# Mutating a minibinder against a BfL-2-like C-type lectin

The target was a BfL-2-like C-type lectin from Branchiostoma, possibly a single domain of the protein. All structures and outcomes here are model predictions, and experiments might show different effects on binding.

Target sequence: MTCRKEGATLAMPKTEELDVALRDLVKTEGGNKQHWIGMEEKDRTWYWVDGSVVGDNGYEGWNPGEPTYYYRPPRCGQYWSGPTGYPMWDDEGCTRKMRGFICQHPPS

Starting 64-residue binder: MKKLPNGIFSFQHPLEEKDGKEYFVVYVVQIKNGKIEILKKIAEEDEEEHERKTLEFIEESKKQ

Backbone model:
Amino acid sequence: MTCRKEGATLAMPKTEELDVALRDLVKTEGGNKQHWIGMEEKDRTWYWVDGSVVGDNGYEGWNPGEPTYYYRPPRCGQYWSGPTGYPMWDDEGCTRKMRGFICQHPPS
Amino acid sequence: MKKLPNGIFSFQHPLEEKDGKEYFVVYVVQIKNGKIEILKKIAEEDEEEHERKTLEFIEESKKQ
Repeated sequence: MTCRKEGATLAMPKTEELDVALRDLVKTEGGNKQHWIGMEEKDRTWYWVDGSVVGDNGYEGWNPGEPTYYYRPPRCGQYWSGPTGYPMWDDEGCTRKMRGFICQHPPS
Repeated sequence: MKKLPNGIFSFQHPLEEKDGKEYFVVYVVQIKNGKIEILKKIAEEDEEEHERKTLEFIEESKKQ
């Protein structure tokens, strides 16, 4: 299942306000489970799925100590609550299963 | 002035199991004028039906 089949993209929480809103929903409505968001890593640079560079606007929402670059590429971004119990960004192998995901739908 | 952008988001859960059956679960959220509202939760055993219902609901929600 991908967001593209529904005319959407993975969510891009580029601002603190949007990021906090999505994190809170993952915690309260998403079972505090891992959810993919729309960021991918290439050569240690992170890109949103629209091609813009993560952090160029001055905001990054990584969990403390993330990204670790522990697993081999390709690496994707997810909400993960492991270190604090509250979801924030984490790097993870893109092929890992048993994650939810968040789609951002364009306005009509 | 609020910085929260308007939009519709769907939160697809990991595949869920209940009573020996697997379900595709989504909840649909609207952010509008700084307000966050959960519009609907859709759960189906059939992936195609889940996708169809989800898309129908989101498209209908955009007409408001």

The binder's first strand lay along the target's strand from Phe101 to His105, joined by backbone hydrogen bonds from binder Ile8, Ser10 and Gln12. Binder Phe9, Phe11 and Val29 covered a hydrophobic patch including target Leu18, Leu22 and Leu25, while Glu51 of the binder's helix formed a salt bridge with target Lys5.

Each design was made from the best so far, called the reference, and compared with it. All mutations are in the binder.

## S10M and H13F

S10M with H13F was computed to be unfavorable. Met10 kept the strand pairing but lost serine's hydrogen bond to target His105, and Phe13 lost histidine's bond to the backbone of target Glu29. Either loss could have mattered.

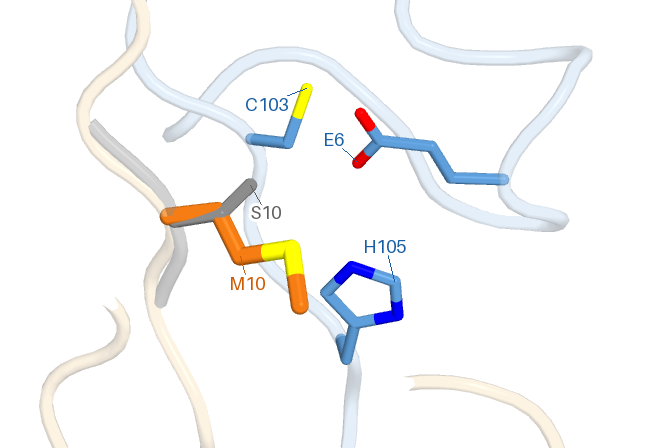
S10M near target Glu6, Cys103 and His105, with the old side chain gray, the new one orange and target residues blue. In every panel, a dashed line is a polar contact in that particular model; a bond that most other predictions lack is treated as absent in the text.

## P5K and F11T

With P5K and F11T, the modelled interface deteriorated. Loop residue 5 left target Leu18, while Thr11 retained target Leu25 and Ile102 but no longer reached Leu22 or Val26. Both mutations probably left hydrophobic surface less well covered.

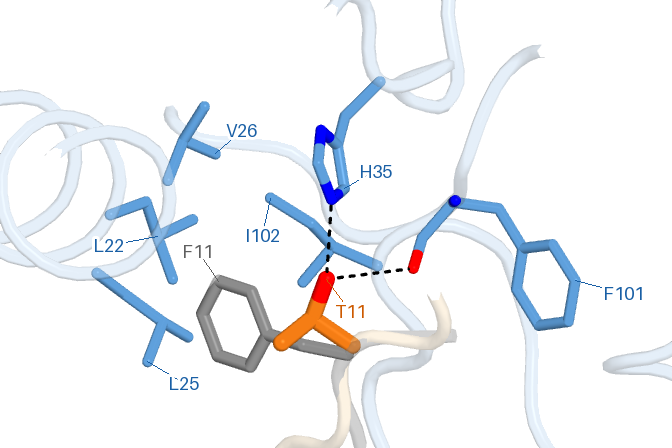
F11T among target Leu22, Leu25, Val26 and Ile102.

## K3R, F11W and P14L

The combination K3R, F11W and P14L was computed to be unfavorable. Trp11 kept phenylalanine's partners, its larger ring adding none. Arg3 only grazed target Glu17, and Leu14 loosened proline's contacts with target Lys33, Met98 and Arg99.

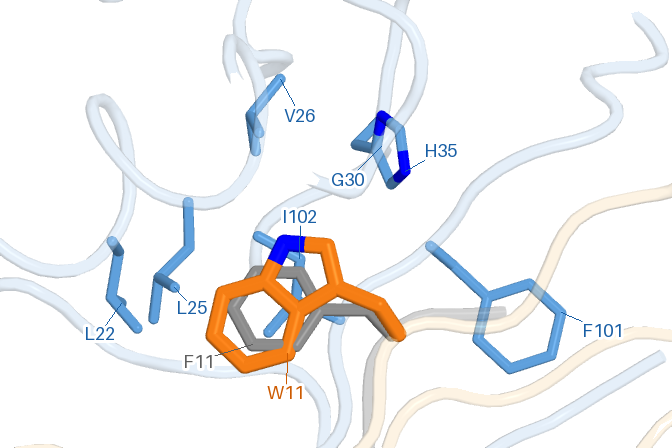
F11W among target Leu22, Leu25, Val26 and Ile102.

## E47Y and I58K

After E47Y and I58K in the helix, the modelled interface deteriorated. Position 47 stayed clear of the target, but Lys58 gave up isoleucine's contact with target His105. The salt bridge to target Lys5 also disappeared, suggesting a shifted helix.

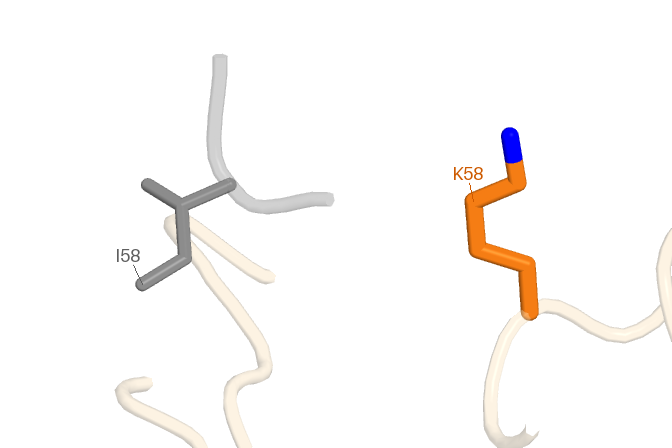
I58K, with the old binder laid onto the new pose and no target residue near enough to draw.

## N6D and Y27V

N6D and Y27V improved the modelled interface, and this design became the reference. Loop residue Asp6 brushed target Pro107. On the second strand, Val27 still touched target Glu29 but lacked tyrosine's hydrogen bonds to the backbone of target Leu25 and Gly30. Binder Lys62 gained contact with target His105. These contacts do not readily explain the gain.

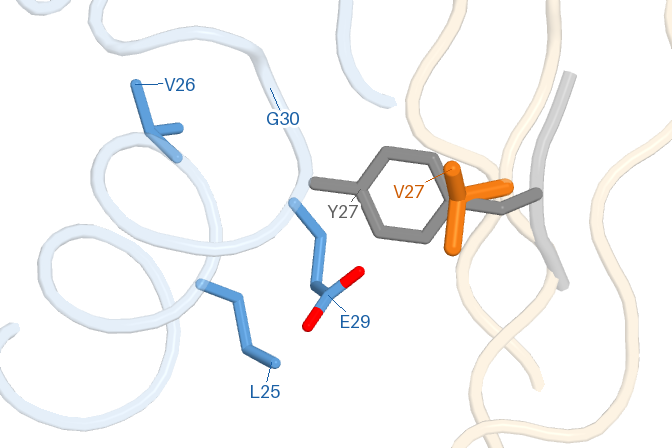
Y27V beside target Leu25, Glu29 and Gly30.

## S10T, L15V and E17G

Together, S10T, L15V and E17G were computed to be unfavorable. Thr10 preserved the hydrogen bond that serine now made to target Glu6 and nestled against that residue. Binder Val15 skimmed target Lys33, and binder Gly17 made no lasting contact. Glycine may have loosened the strand, along which binder His13 lost its bond to target Glu29.

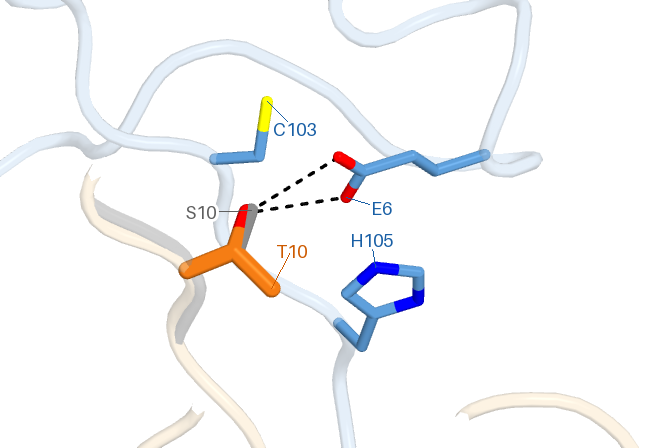
S10T near target Glu6, Cys103 and His105.

## S10T, H13F and H50F

The modelled interface improved with S10T, H13F and H50F, and all three joined N6D and Y27V in the reference. Thr10 again bonded to and rested against target Glu6. Phe13 traded a hydrogen bond for broad contact with target Glu29, Gly30, Lys33 and His35, as binder Pro14 drew back. Phe50, in the helix, stayed off the target.

S10T and H13F had each appeared in an unfavorable design, so their effects may depend on accompanying mutations. None of the three can be credited alone.

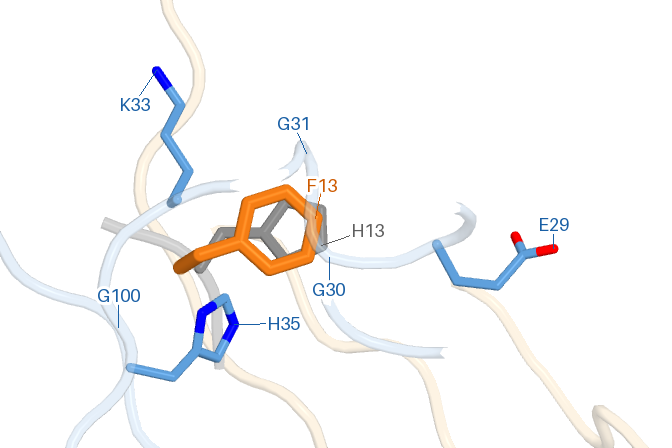
H13F against target Glu29, Gly30, Lys33 and His35.

## K3R, K41E and E51L

K3R, K41E and E51L made the modelled interface deteriorate. Arg3 kept a backbone hydrogen bond to target Glu17, but Glu41 broke the third strand's salt bridge with target Glu29, and Leu51 could not pair charges with target Lys5. Binder Glu47 took over the latter bridge, apparently without making up the loss.

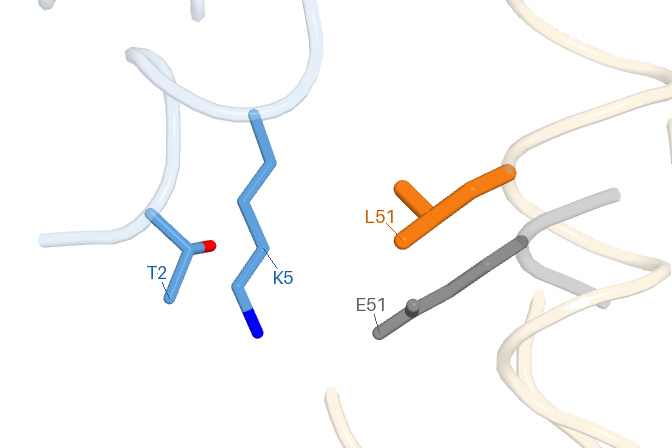
E51L near target Thr2 and Lys5.

## I8L and K62R

I8L with K62R left the modelled interface essentially unchanged, and the reference stood. Leu8 reproduced isoleucine's backbone bond and contact with target His105. Arg62 exchanged a hydrogen bond to that histidine for one to the backbone of target Glu6, plausibly an even trade.

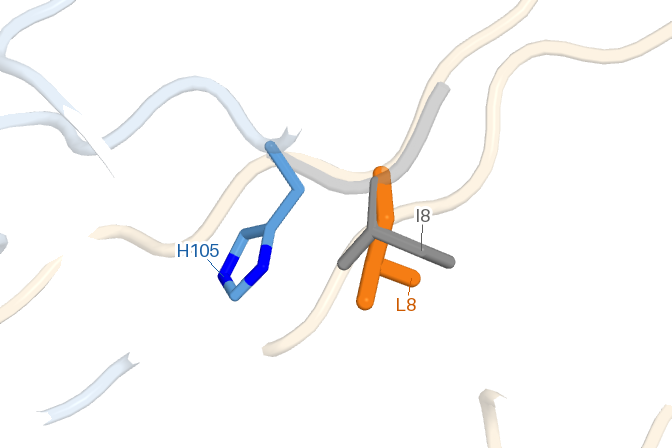
I8L beside target His105.

## F9L and E51Q

The pair F9L and E51Q was computed to be unfavorable. Leu9 held target Leu22 and Gln104 but fell short of Ala11 and Leu18, suggesting an underfilled site. Neutral Gln51 kept only a faint contact with target Lys5 in place of the salt bridge.

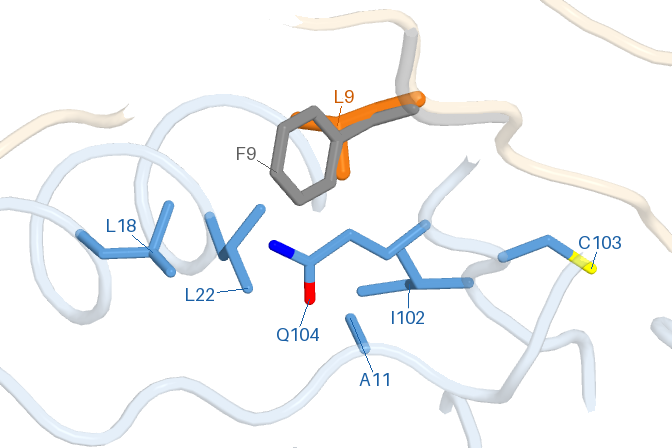
F9L among target Ala11, Leu18, Leu22 and Gln104.

## F9Y and T10L

Under F9Y and T10L, the modelled interface deteriorated. Tyr9 retained the ring's contacts and added target Ile102, though its hydroxyl may suit nonpolar surroundings poorly. Leu10 touched target His105 but could not hydrogen-bond to target Glu6. Binder Gln12 lost its own bond to Glu6, and the bridge to target Lys5 broke.

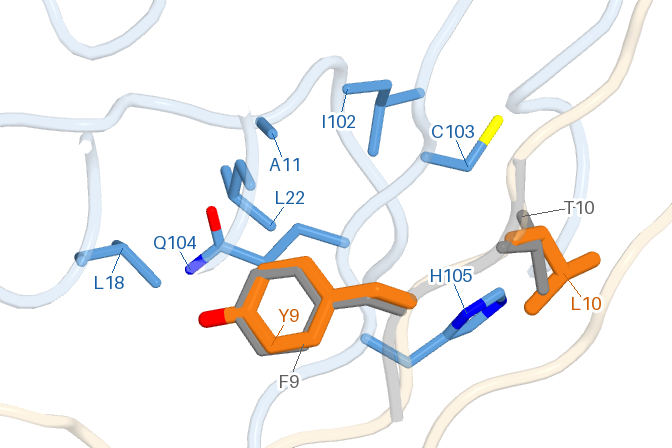
F9Y and T10L near target Leu18, Leu22, Ile102 and His105.

## F13D, V26A and T54V

F13D, V26A and T54V were computed to be unfavorable. Asp13 made only glancing contacts where the ring had lain, and its charge may have been unwelcome near target Glu29. Ala26 remained outside the interface. Val54 reached target Glu6, but binder Thr10 and Ile58 stopped resting against it.

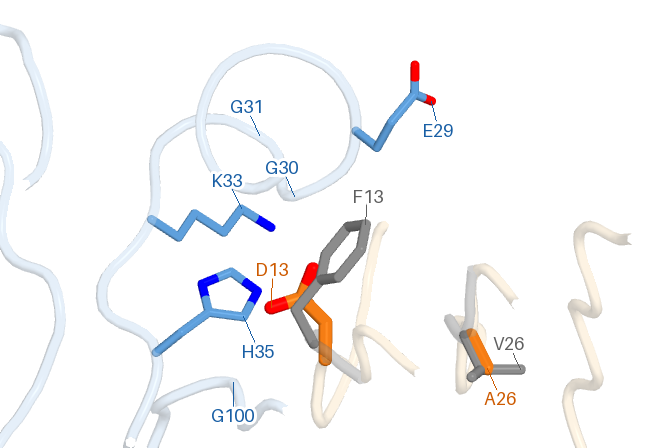
F13D and V26A, with target Glu29, Gly30, Lys33 and His35.

## V29L and E51Q

With V29L and E51Q, the modelled interface deteriorated sharply. Leu29 still met target Leu25, while Gln51 again forfeited the bridge to target Lys5. Binder Phe11, Gln12 and Phe13 each lost a contact, hinting that the longer leucine disturbed the neighboring strand.

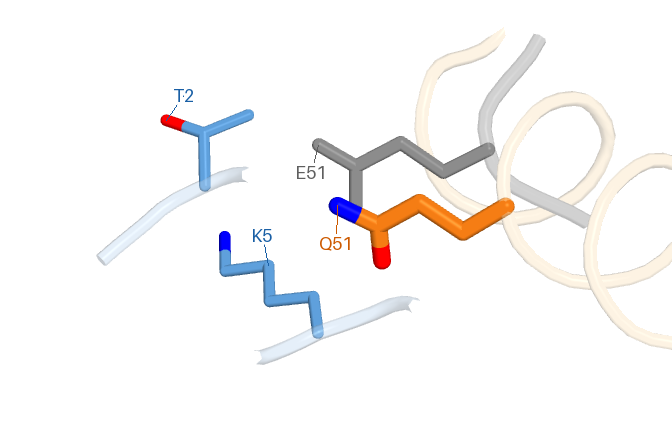
E51Q near target Thr2 and Lys5.

## L4H, P5W and T10Y

L4H, P5W and T10Y were computed to be strongly unfavorable. His4 abandoned target Glu17 and Leu18, although Trp5 stayed on Leu18. Tyr10 lay against target Cys103 and His105 and lost the hydrogen bond to target Glu6, perhaps being too long to place its hydroxyl there.

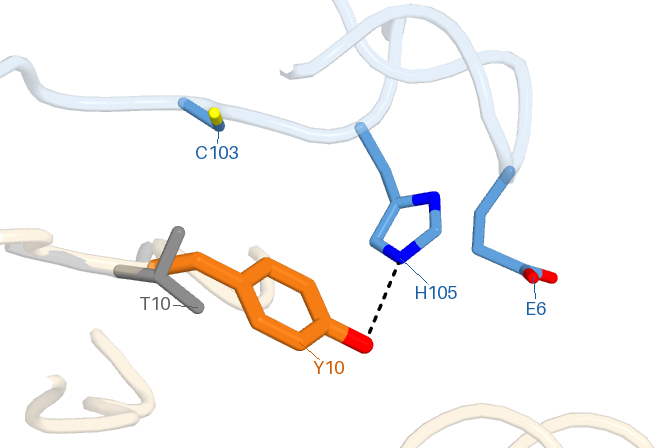
T10Y near target Glu6, Cys103 and His105.

## P14A, V29L and L55K

A large deterioration of the modelled interface followed P14A, V29L and L55K. Ala14 touched target Arg99, but Leu29 scarcely reached target Leu25, and Lys55 lost leucine's contact with target Glu6. Binder Phe9 and Thr10 also slipped from target Leu22 and Glu6, respectively. Both designs containing V29L thus fared very poorly, though it was never tested alone.

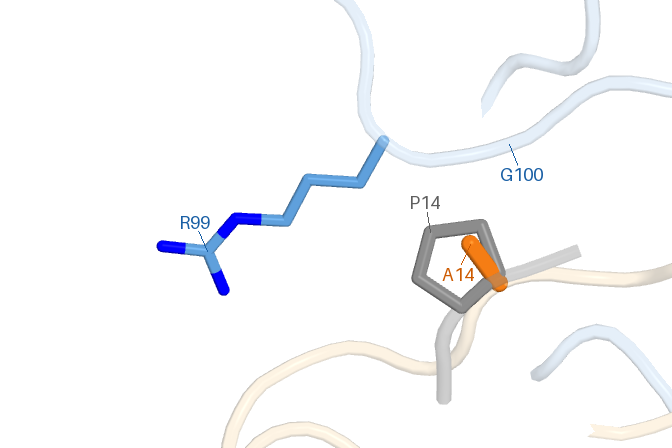
P14A near target Arg99 and Gly100, with the old binder laid onto the new pose.

## K3R and F13L

K3R and F13L were computed to be roughly neutral, so the reference was retained. Arg3 lost touch with target Glu17, and Leu13 kept only target Gly30. Binder Pro14 settled against target Lys33, Met98 and Arg99, possibly compensating for the missing ring.

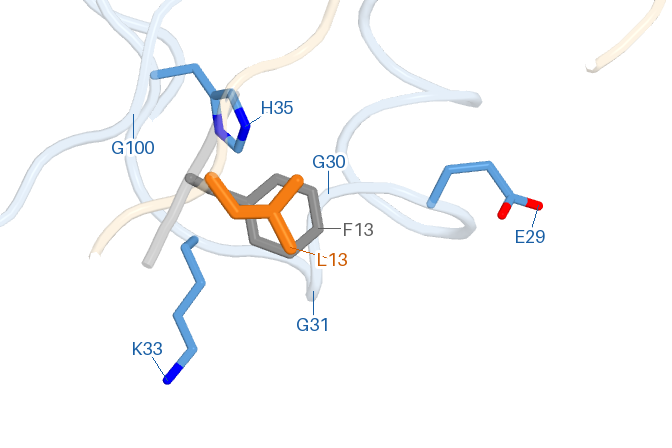
F13L near target Glu29, Gly30, Lys33 and His35.

## M1F, V29M and I31L

The modelled interface deteriorated with M1F, V29M and I31L. Phe1 stayed off the target, and Leu31, like isoleucine, just brushed target Leu18. Met29 extended from target Leu25 to target Glu29. Crowding is possible, but the contacts show no clear cause.

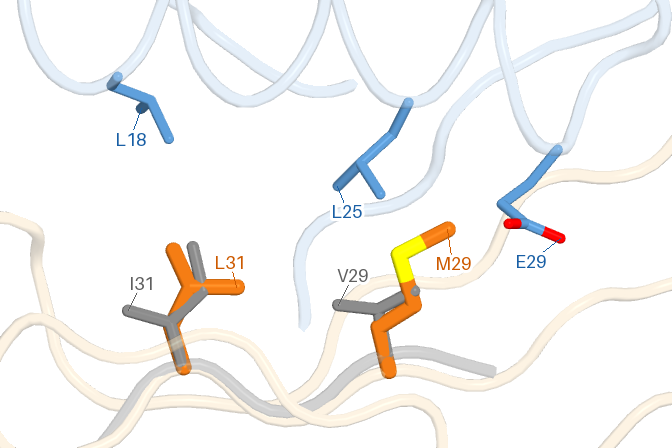
V29M and I31L near target Leu18, Leu25 and Glu29.

## What the target wants from a binder

The best design carried N6D, S10T, H13F, Y27V and H50F. Its interface was confidently modelled and computed to be far more favorable than the starting one.

Final binder: MKKLPDGIFTFQFPLEEKDGKEYFVVVVVQIKNGKIEILKKIAEEDEEEFERKTLEFIEESKKQ

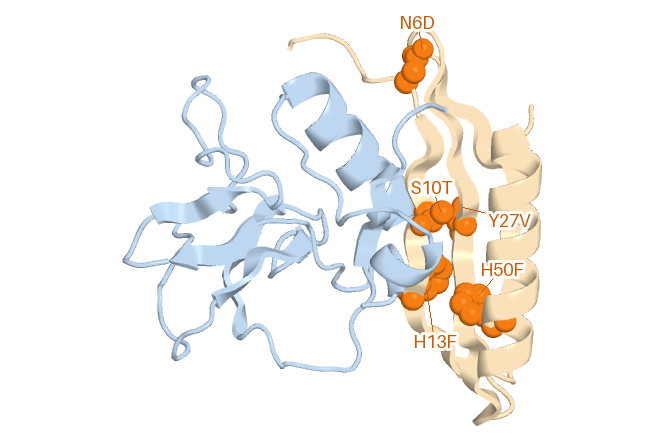
The final complex, with the target pale blue, the binder pale orange and the mutated side chains as orange spheres.

Because mutations always came in groups, preferences at single positions are inferences. The predictions favor a binder strand paired with the target's through positions 8, 10 and 12, with Phe9 and Phe11 covering the hydrophobic patch and Leu4 and Pro5 resting on target Leu18. They favor a small hydroxyl-bearing residue at binder position 10, facing target Glu6, and a hydrophobic one at 13, where leucine appeared tolerable in place of phenylalanine. Position 8 accepted isoleucine or leucine, and the best design had compact valines at 27 and 29.

Around this core, the predictions favor binder Glu51 opposite target Lys5, binder Lys41 opposite target Glu29, and nonpolar side chains at helix positions 55 and 58. They argue against shrinking the rings at 9 and 11, placing bulk at 10 or aspartate at 13, lengthening residue 29, and removing either salt bridge.